Binder edits against a Trm112 family protein

The target is a Trm112 family protein from Pseudomonadota.

Target sequence: MDTKHLDMIVCPVTKSPLQHLDSERLAQMNTAIDAGGVHNHAEQSVSESLGEALVTHDGRVIYPIVDGIPILLEEESIDWNQIVE

Starting binder sequence: SKSIKEVADELAELFKKILGADNVEAEIEVEGDNIYVMQYIYQGKNAIELRLGPHHKNTPPEEVRKKVMEQFEERREFIKKLVEKAKEIEARR

The predicted pose of the binder on its target:
């Protein structure tokens, strides 16, 4: 995803700025996805590992990026707390 | 002359037509001496939020219009793809 777009888009839940999820946290998330324990806000199982994602500044709300397009929808968001808890 | 809010509302109507969205609404967000023109793009049950700025709070309304249009045009295809992805997800449900 082109970084020039980050200044324009915001989290639809918190209205906060978004940044790329770093590679270490992305790997932790993908490990949890592979184990089958990750659900989005709509309670749908997340079954495919992510190549990229965006996250709020506080590290809490994660949005998948698919084919370079972030899915900026609350129902598709992933709460980071399920990854570390 | 038009206020910044009136300019933002007119831009929302234009963006609604360009994007083929169900609705677009504008709001002015204030952060210190700066403002942002918010555009809330509604598609089904979903809202995509664009934050267009910053602009100094004393910027003439027609200059705000010009700068917001430039920001939108620079990213028009990306914004269209955001809306298209939301439509695809809505259609899956």
């Amino acid at each position: 995803m082109d970084t020039k777009h980050l200044d324009m888009i915001v989290c639809p839940v918190t209205k906060s700025p978004l940044q790329h999820l770093d590679s270490e946290r992305l790997a932790q998330m993908n490990t949890a996805i592979d184990a089958g324990g990750v659900h989005n806000h709509a309670e749908q199982s997340v079954s495919e590992s992510l190549g990229e994602a965006l996250v709020t500044h506080d590290g809490r709300v994660i949005y998948p990026i698919v084919d370079g397009i972030p899915i900026l929808l609350e129902e598709e968001s992933i709460d980071w707390n399920q990854i570390v808890e | 002359s038009k206020s910044i809010k009136e300019v933002a509302d007119e831009l929302a109507e234009l963006f609604k037509k360009i994007l083929g969205a169900d609705n677009v609404e504008a709001e002015i967000e204030v952060e210190g001496d700066n403002i942002y023109v918010m555009q809330y793009i509604y598609q089904g049950k979903n809202a995509i939020e664009l934050r267009l700025g910053p602009h100094h709070k004393n910027t003439p309304p027609e200059e705000v219009r010009k700068k917001v249009m430039e920001q939108f045009e620079e990213r028009r295809e990306f914004i269209k793809k955001l809306v298209e992805k939301a439509k695809e997800i809505e259609a899956r449900r």

All structures and binding effects here are computed, not measured.

1. Q: Which direction does predicted binding move with the binder edits p.Tyr40Asp, p.Ile48Tyr and p.Phe78Thr? A: Sharply downward, with no reliable placement on the target. Phe78, in binder helix 2, originally nestles among target Met1, His5, Met8, Ile69 and Pro70, while strand residues Tyr40 and Ile48 make little contact. Small, polar threonine may underfill that largely hydrophobic patch, but no edit is isolated. The starting design remains the incumbent.

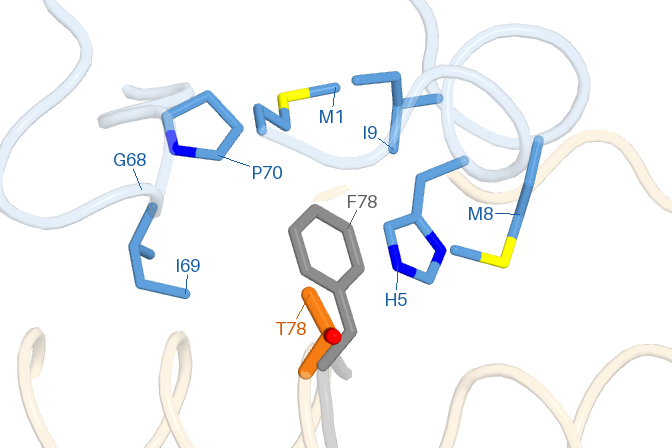
Binder p.Phe78Thr laid onto the earlier pose, with the old side chain gray, the new one orange, and target residues including Met1, His5, Met8, Ile69 and Pro70 blue. Throughout, dashed lines are the polar contacts of just the one model drawn; the text counts only contacts that most of the models share.

2. Q: Is there any binding benefit from p.Arg51Gln? A: None; it is a large predicted liability and is dropped. Arg51, in binder strand 3, hydrogen-bonds backbone to backbone with target Met8 and touches Val10. The variant cannot be placed reliably. Glutamine could make the same backbone bond, so the contacts leave this unexplained.

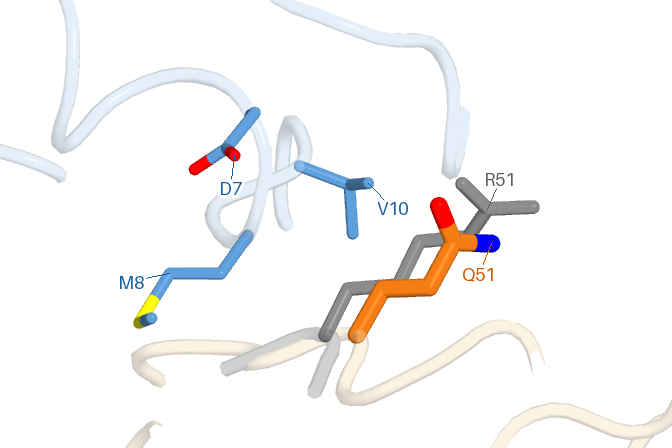
Binder p.Arg51Gln beside target Asp7, Met8 and Val10.

3. Q: Is the p.Ala47His variant worth pursuing for binding? A: Yes, it is predicted to bind better and becomes the incumbent. Ala47, in strand 3, only grazes target Pro12 and Leu72. Histidine rests against Pro12 and hydrogen-bonds to its backbone, so a longer, polar side chain seems to suit this spot. Binder Asn46 also gains a hydrogen bond to target Glu75.

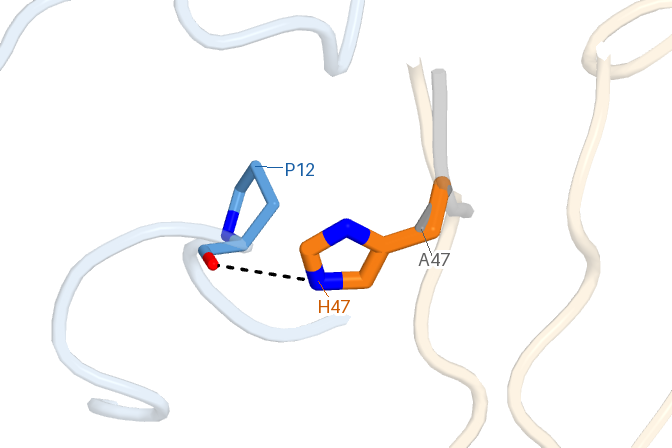
Binder p.Ala47His beside target Pro12.

4. Q: Is p.Lys85Arg likely to be harmful to binding? A: No, it is predicted to be neutral, and the incumbent stays. Lys85, in helix 2, leans on target Ile71. Arginine also reaches Val66 and Ile69 and hydrogen-bonds to their backbones, but the added contacts bring no clear gain.

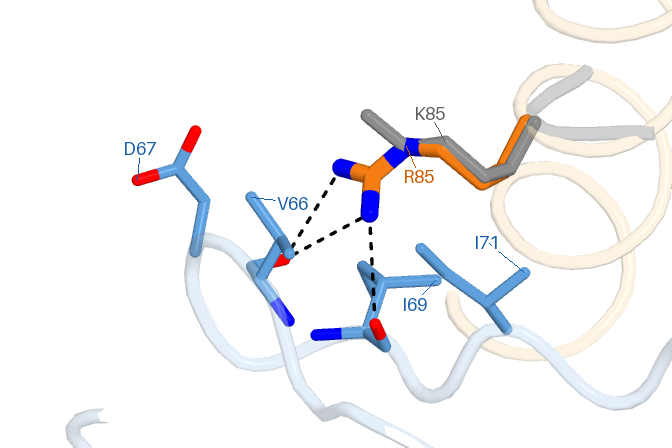
Binder p.Lys85Arg beside target Val66, Ile69 and Ile71.

5. Q: Should I expect p.Glu49Leu to leave binding intact, or change it? A: Expect a large change for the better, giving a new incumbent. Glu49, in strand 3, lies against target Val10 and Pro12 and forms a salt bridge with Lys15. Leucine keeps the nonpolar contacts and probably suits them better than a charged group does. Binder Glu27 takes over the bridge to Lys15.

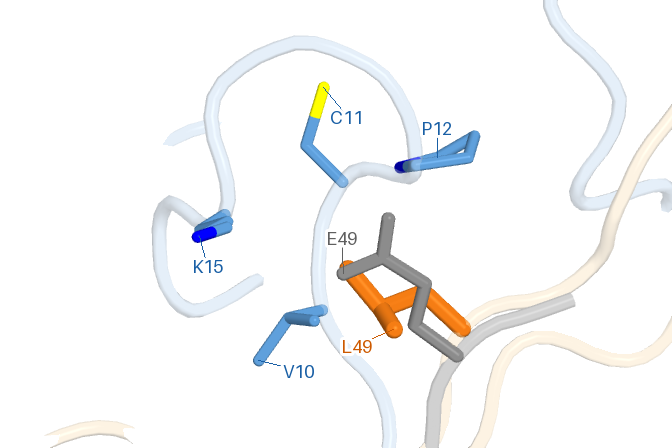
Binder p.Glu49Leu beside target Val10, Pro12 and Lys15.

6. Q: Would p.Arg51Gln make this incumbent better? A: Probably not; predicted binding looks unchanged, and the edit is left out. Glutamine preserves both the backbone bond to target Met8 and the contact with Val10. The contrast with trial 2 suggests that the improved interface tolerates a change the starting one does not.

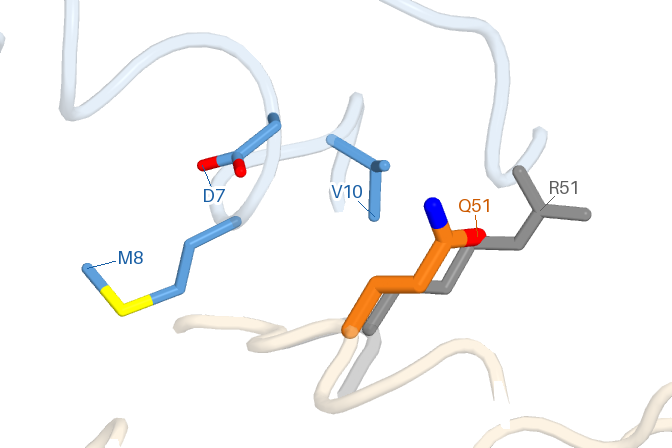
Binder p.Arg51Gln beside target Asp7, Met8 and Val10.

7. Q: Which direction does predicted binding move with p.Lys85Arg now? A: Nowhere; it stays flat, and lysine remains. Arginine again extends from target Ile71 to bond with the backbones of Val66 and Ile69. More hydrogen bonds need not mean a better design.

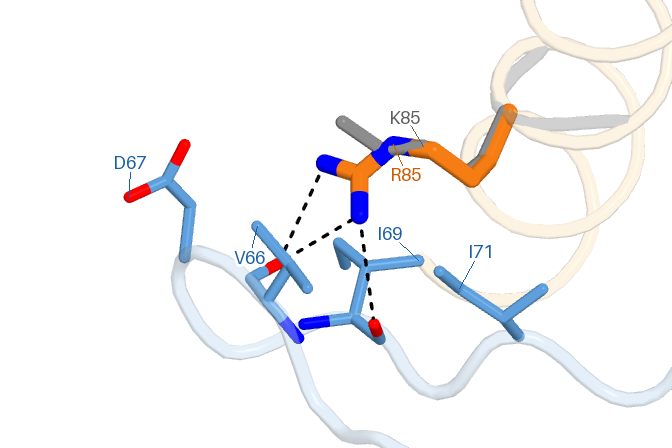
Binder p.Lys85Arg beside target Val66, Ile69 and Ile71.

8. Q: Is there any binding benefit from p.Ile79Met? A: No predicted benefit and no harm, so the incumbent stays. Either side chain at this helix 2 position touches target Met8. Binder Leu49 gains a backbone bond to target Val10, while binder Phe78 loses touch with Met8; such shifts may offset each other.

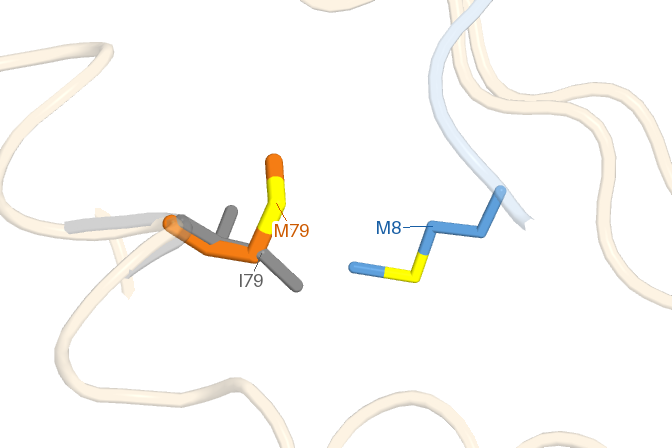
Binder p.Ile79Met beside target Met8.

9. Q: Is the p.Leu50Glu variant worth pursuing for binding? A: No, it is predicted to bind far worse. In strand 3, both leucine and glutamate only brush target Met8 and Ile9. However, binder Asn46 loses its hold on target Glu75, and binder His47 its bond to target Pro12. A charge in these nonpolar surroundings may unsettle the strand.

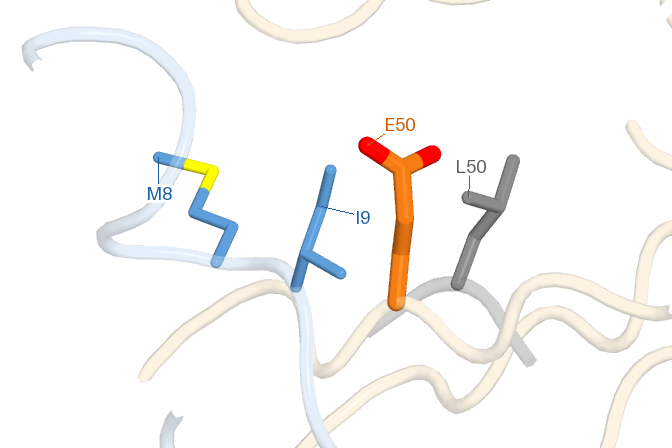
Binder p.Leu50Glu beside target Met8 and Ile9.

10. Q: Are p.Asn46Glu, p.Arg75His and p.Lys85Arg together likely to be harmful to binding? A: No, they are predicted to be beneficial, and all enter the incumbent. Glu46, in strand 3, adds a bond to the backbone of target Glu74, despite sitting near the like charge of Glu75. In helix 2, His75 gives up arginine's salt bridge to target Asp7 and bond to the Lys4 backbone, but hydrogen-bonds to His5 and lies against Lys4 and Met8. Arg85 makes its earlier bonds. Its neutrality alone hints that the other edits matter, but neither is isolated.

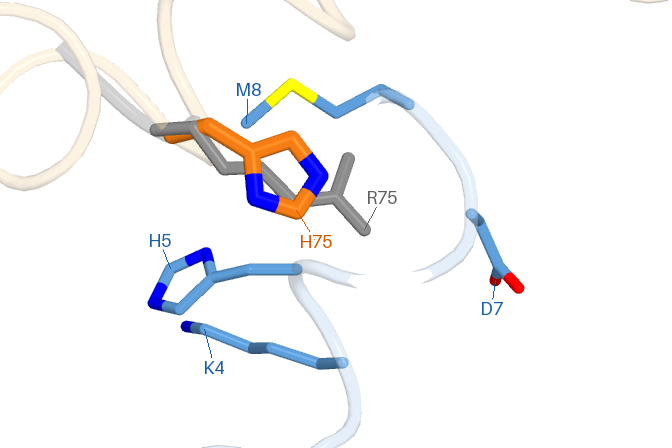
Binder p.Arg75His beside target Lys4, His5, Asp7 and Met8.

11. Q: Should I expect p.Leu49Glu to leave binding intact, or change it? A: Expect a change for the worse, so leucine stays. Glutamate still touches target Val10 and Pro12 and reaches Lys15, though without a salt bridge. This reversal agrees with trial 5: the site appears to prefer a hydrophobic side chain.

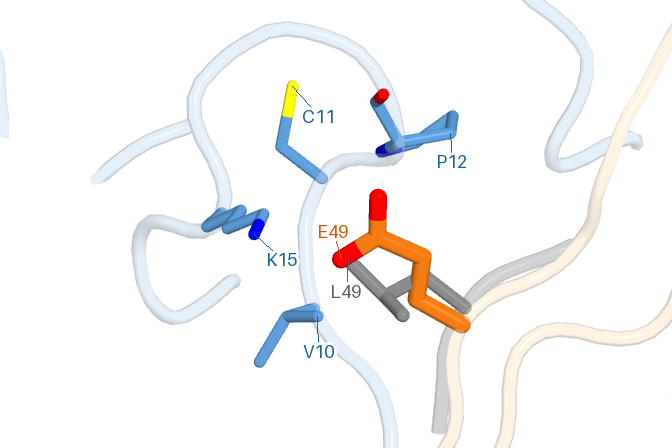
Binder p.Leu49Glu beside target Val10, Pro12 and Lys15.

12. Q: Would p.Leu82Met make the binder better? A: Probably not; predicted binding looks unchanged, and the incumbent holds. Leu82, in helix 2, sits against target Pro70 and Leu72. Flexible methionine also reaches Ile9 and Ile69, but binder Arg85 loses Ile69 and binder Ile89 loses target Leu73, perhaps cancelling any gain.

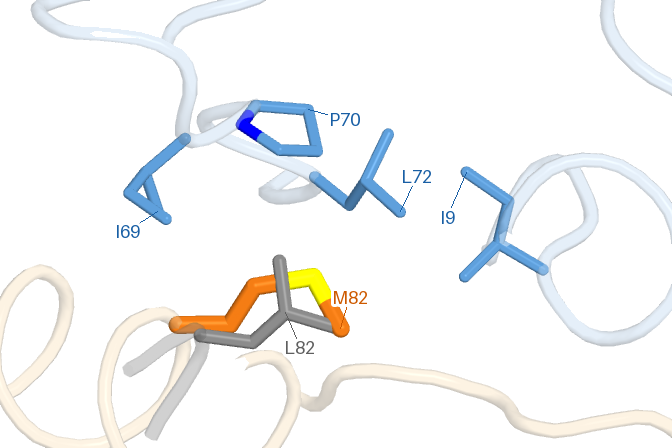
Binder p.Leu82Met beside target Ile9, Ile69, Pro70 and Leu72.

13. Q: Which direction does predicted binding move with p.Glu74Trp, p.Arg85Asn and p.Ala86Lys? A: Downward, so these helix 2 edits are discarded. Trp74 makes fuller contact with target Lys4, and Lys86 touches Leu73 as alanine does. Shorter Asn85 loses arginine's backbone bonds and touches only Ile69. Losing target Ile71 may matter, though the blame cannot be assigned.

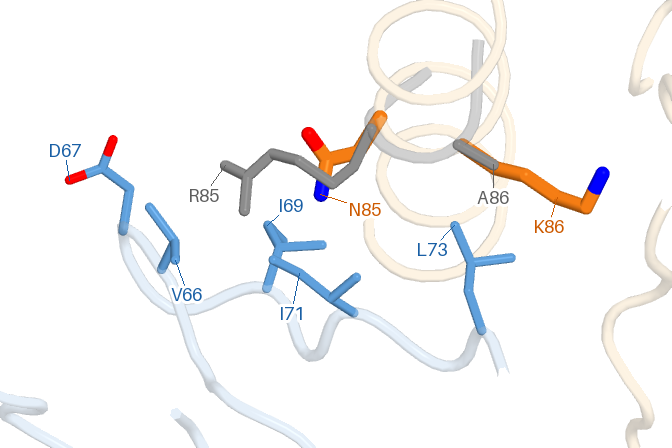
Binder p.Arg85Asn and p.Ala86Lys beside target Val66, Ile69, Ile71 and Leu73.

14. Q: Is there any binding benefit from p.Phe78His, p.Lys81Arg and p.Ala86Ser? A: None; they are a large predicted liability and are dropped. Of phenylalanine's partners, His78 keeps only target His5. Arg81 retains lysine's contact with target Ile69, while Ser86 nearly loses Leu73. As in trial 1, a more polar residue at binder position 78 is a plausible cause, again not isolated.

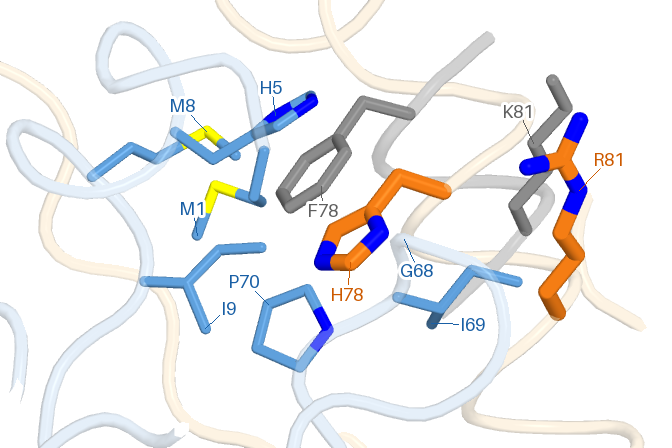
Binder p.Phe78His and p.Lys81Arg beside target Met1, His5, Met8, Ile69 and Pro70.

15. Q: Is the variant with p.Gln71His, p.Arg85Glu and p.Ala86Leu worth pursuing for binding? A: No, it is predicted to bind far worse. In helix 2, His71 gains a hydrogen bond to target Asp7, and Leu86 stays against Leu73. Glu85 cannot donate arginine's bonds to the target backbone, and binder Glu46 loses its bonds to target Glu74 and Glu75. Negative charge near target Asp67, or extra bulk at binder position 86, could contribute.

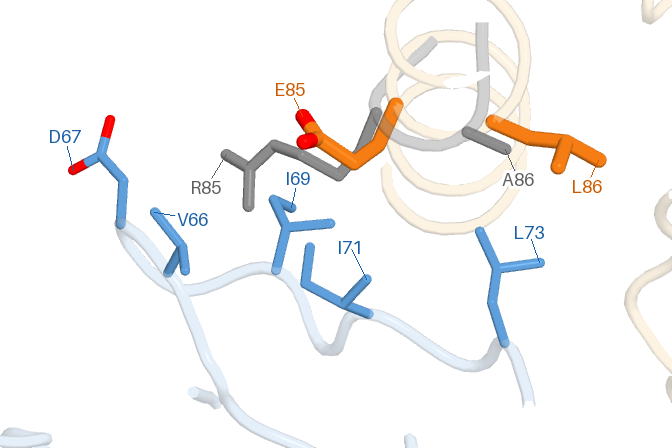
Binder p.Arg85Glu and p.Ala86Leu beside target Val66, Asp67, Ile69, Ile71 and Leu73.

16. Q: Are p.Met38Phe, p.Glu46Asp and p.Arg85Gln likely to be harmful to binding? A: No, they are predicted to be neutral together, and the incumbent stays. Phe38, in strand 2, meets target Lys15, whereas methionine only skims Val10. Asp46 keeps the backbone bond to target Glu75 but not Glu74. Gln85 loses target Val66 yet still bonds to Ile69 and touches Ile71, suggesting that arginine is replaceable.

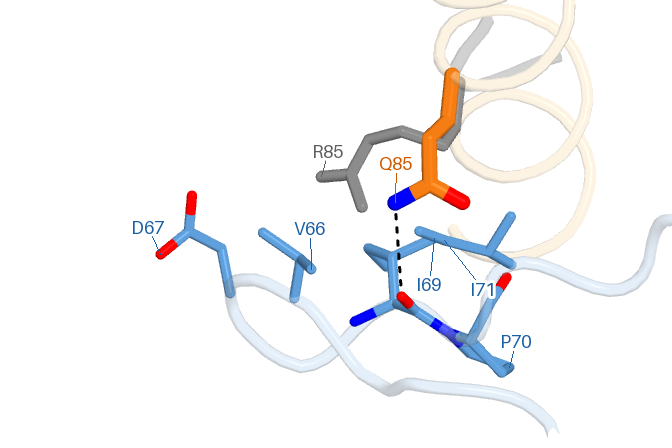
Binder p.Arg85Gln beside target Val66, Ile69 and Ile71.

17. Q: Should I expect p.Ile79Lys to leave binding intact, or change it? A: Expect it to stay intact; the incumbent is unchanged. Lysine touches target Met8 just as isoleucine and methionine do, probably through the nonpolar stretch of its side chain.

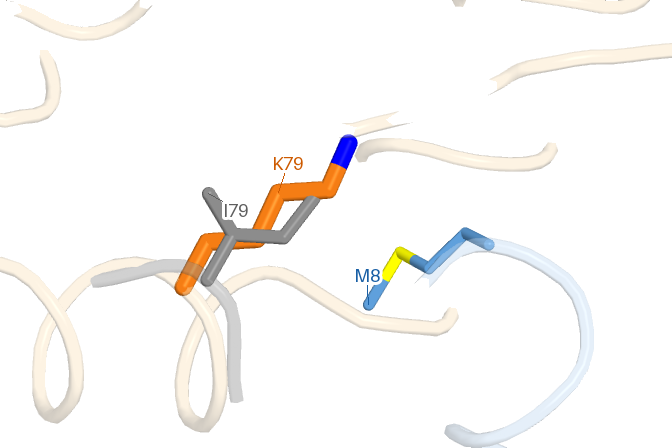
Binder p.Ile79Lys beside target Met8.

The best design comes from trial 10 and carries p.Asn46Glu, p.Ala47His, p.Glu49Leu, p.Arg75His and p.Lys85Arg. It is predicted to bind far better than the start, with a confidently modelled interface.

Final binder sequence: SKSIKEVADELAELFKKILGADNVEAEIEVEGDNIYVMQYIYQGKEHILLRLGPHHKNTPPEEVRKKVMEQFEEHREFIKKLVERAKEIEARR

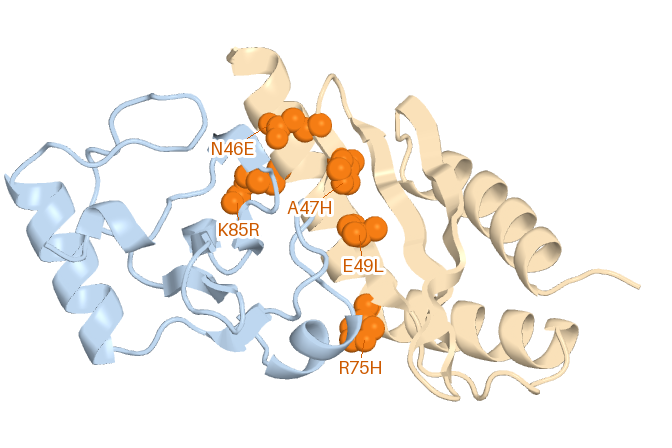
The final complex, with the target pale blue, the binder pale orange and side chains that differ from the start as orange spheres.

What does this target want? Along binder strand 3, the predictions most clearly favor hydrophobic Leu49 against target Val10 and Pro12, and His47 bonding to the Pro12 backbone. Binder Arg51 pairs its backbone with target Met8, and binder Glu27 supplies the charge partner for target Lys15.

Along helix 2, they favor nonpolar cover: binder Phe78 over target Met1, Met8, Ile69 and Pro70, and leucine or methionine at binder position 82 against target Pro70 and Leu72. Binder Glu46, His75 and Arg85, polar residues that hydrogen-bond to the target, are favored as a set. Binder position 79 accepts varied side chains.

The predictions argue against glutamate at binder positions 49 and 50. Less certainly, because these edits come only in groups, they disfavor polar replacements for Phe78, asparagine or glutamate at 85, and replacing Ala86.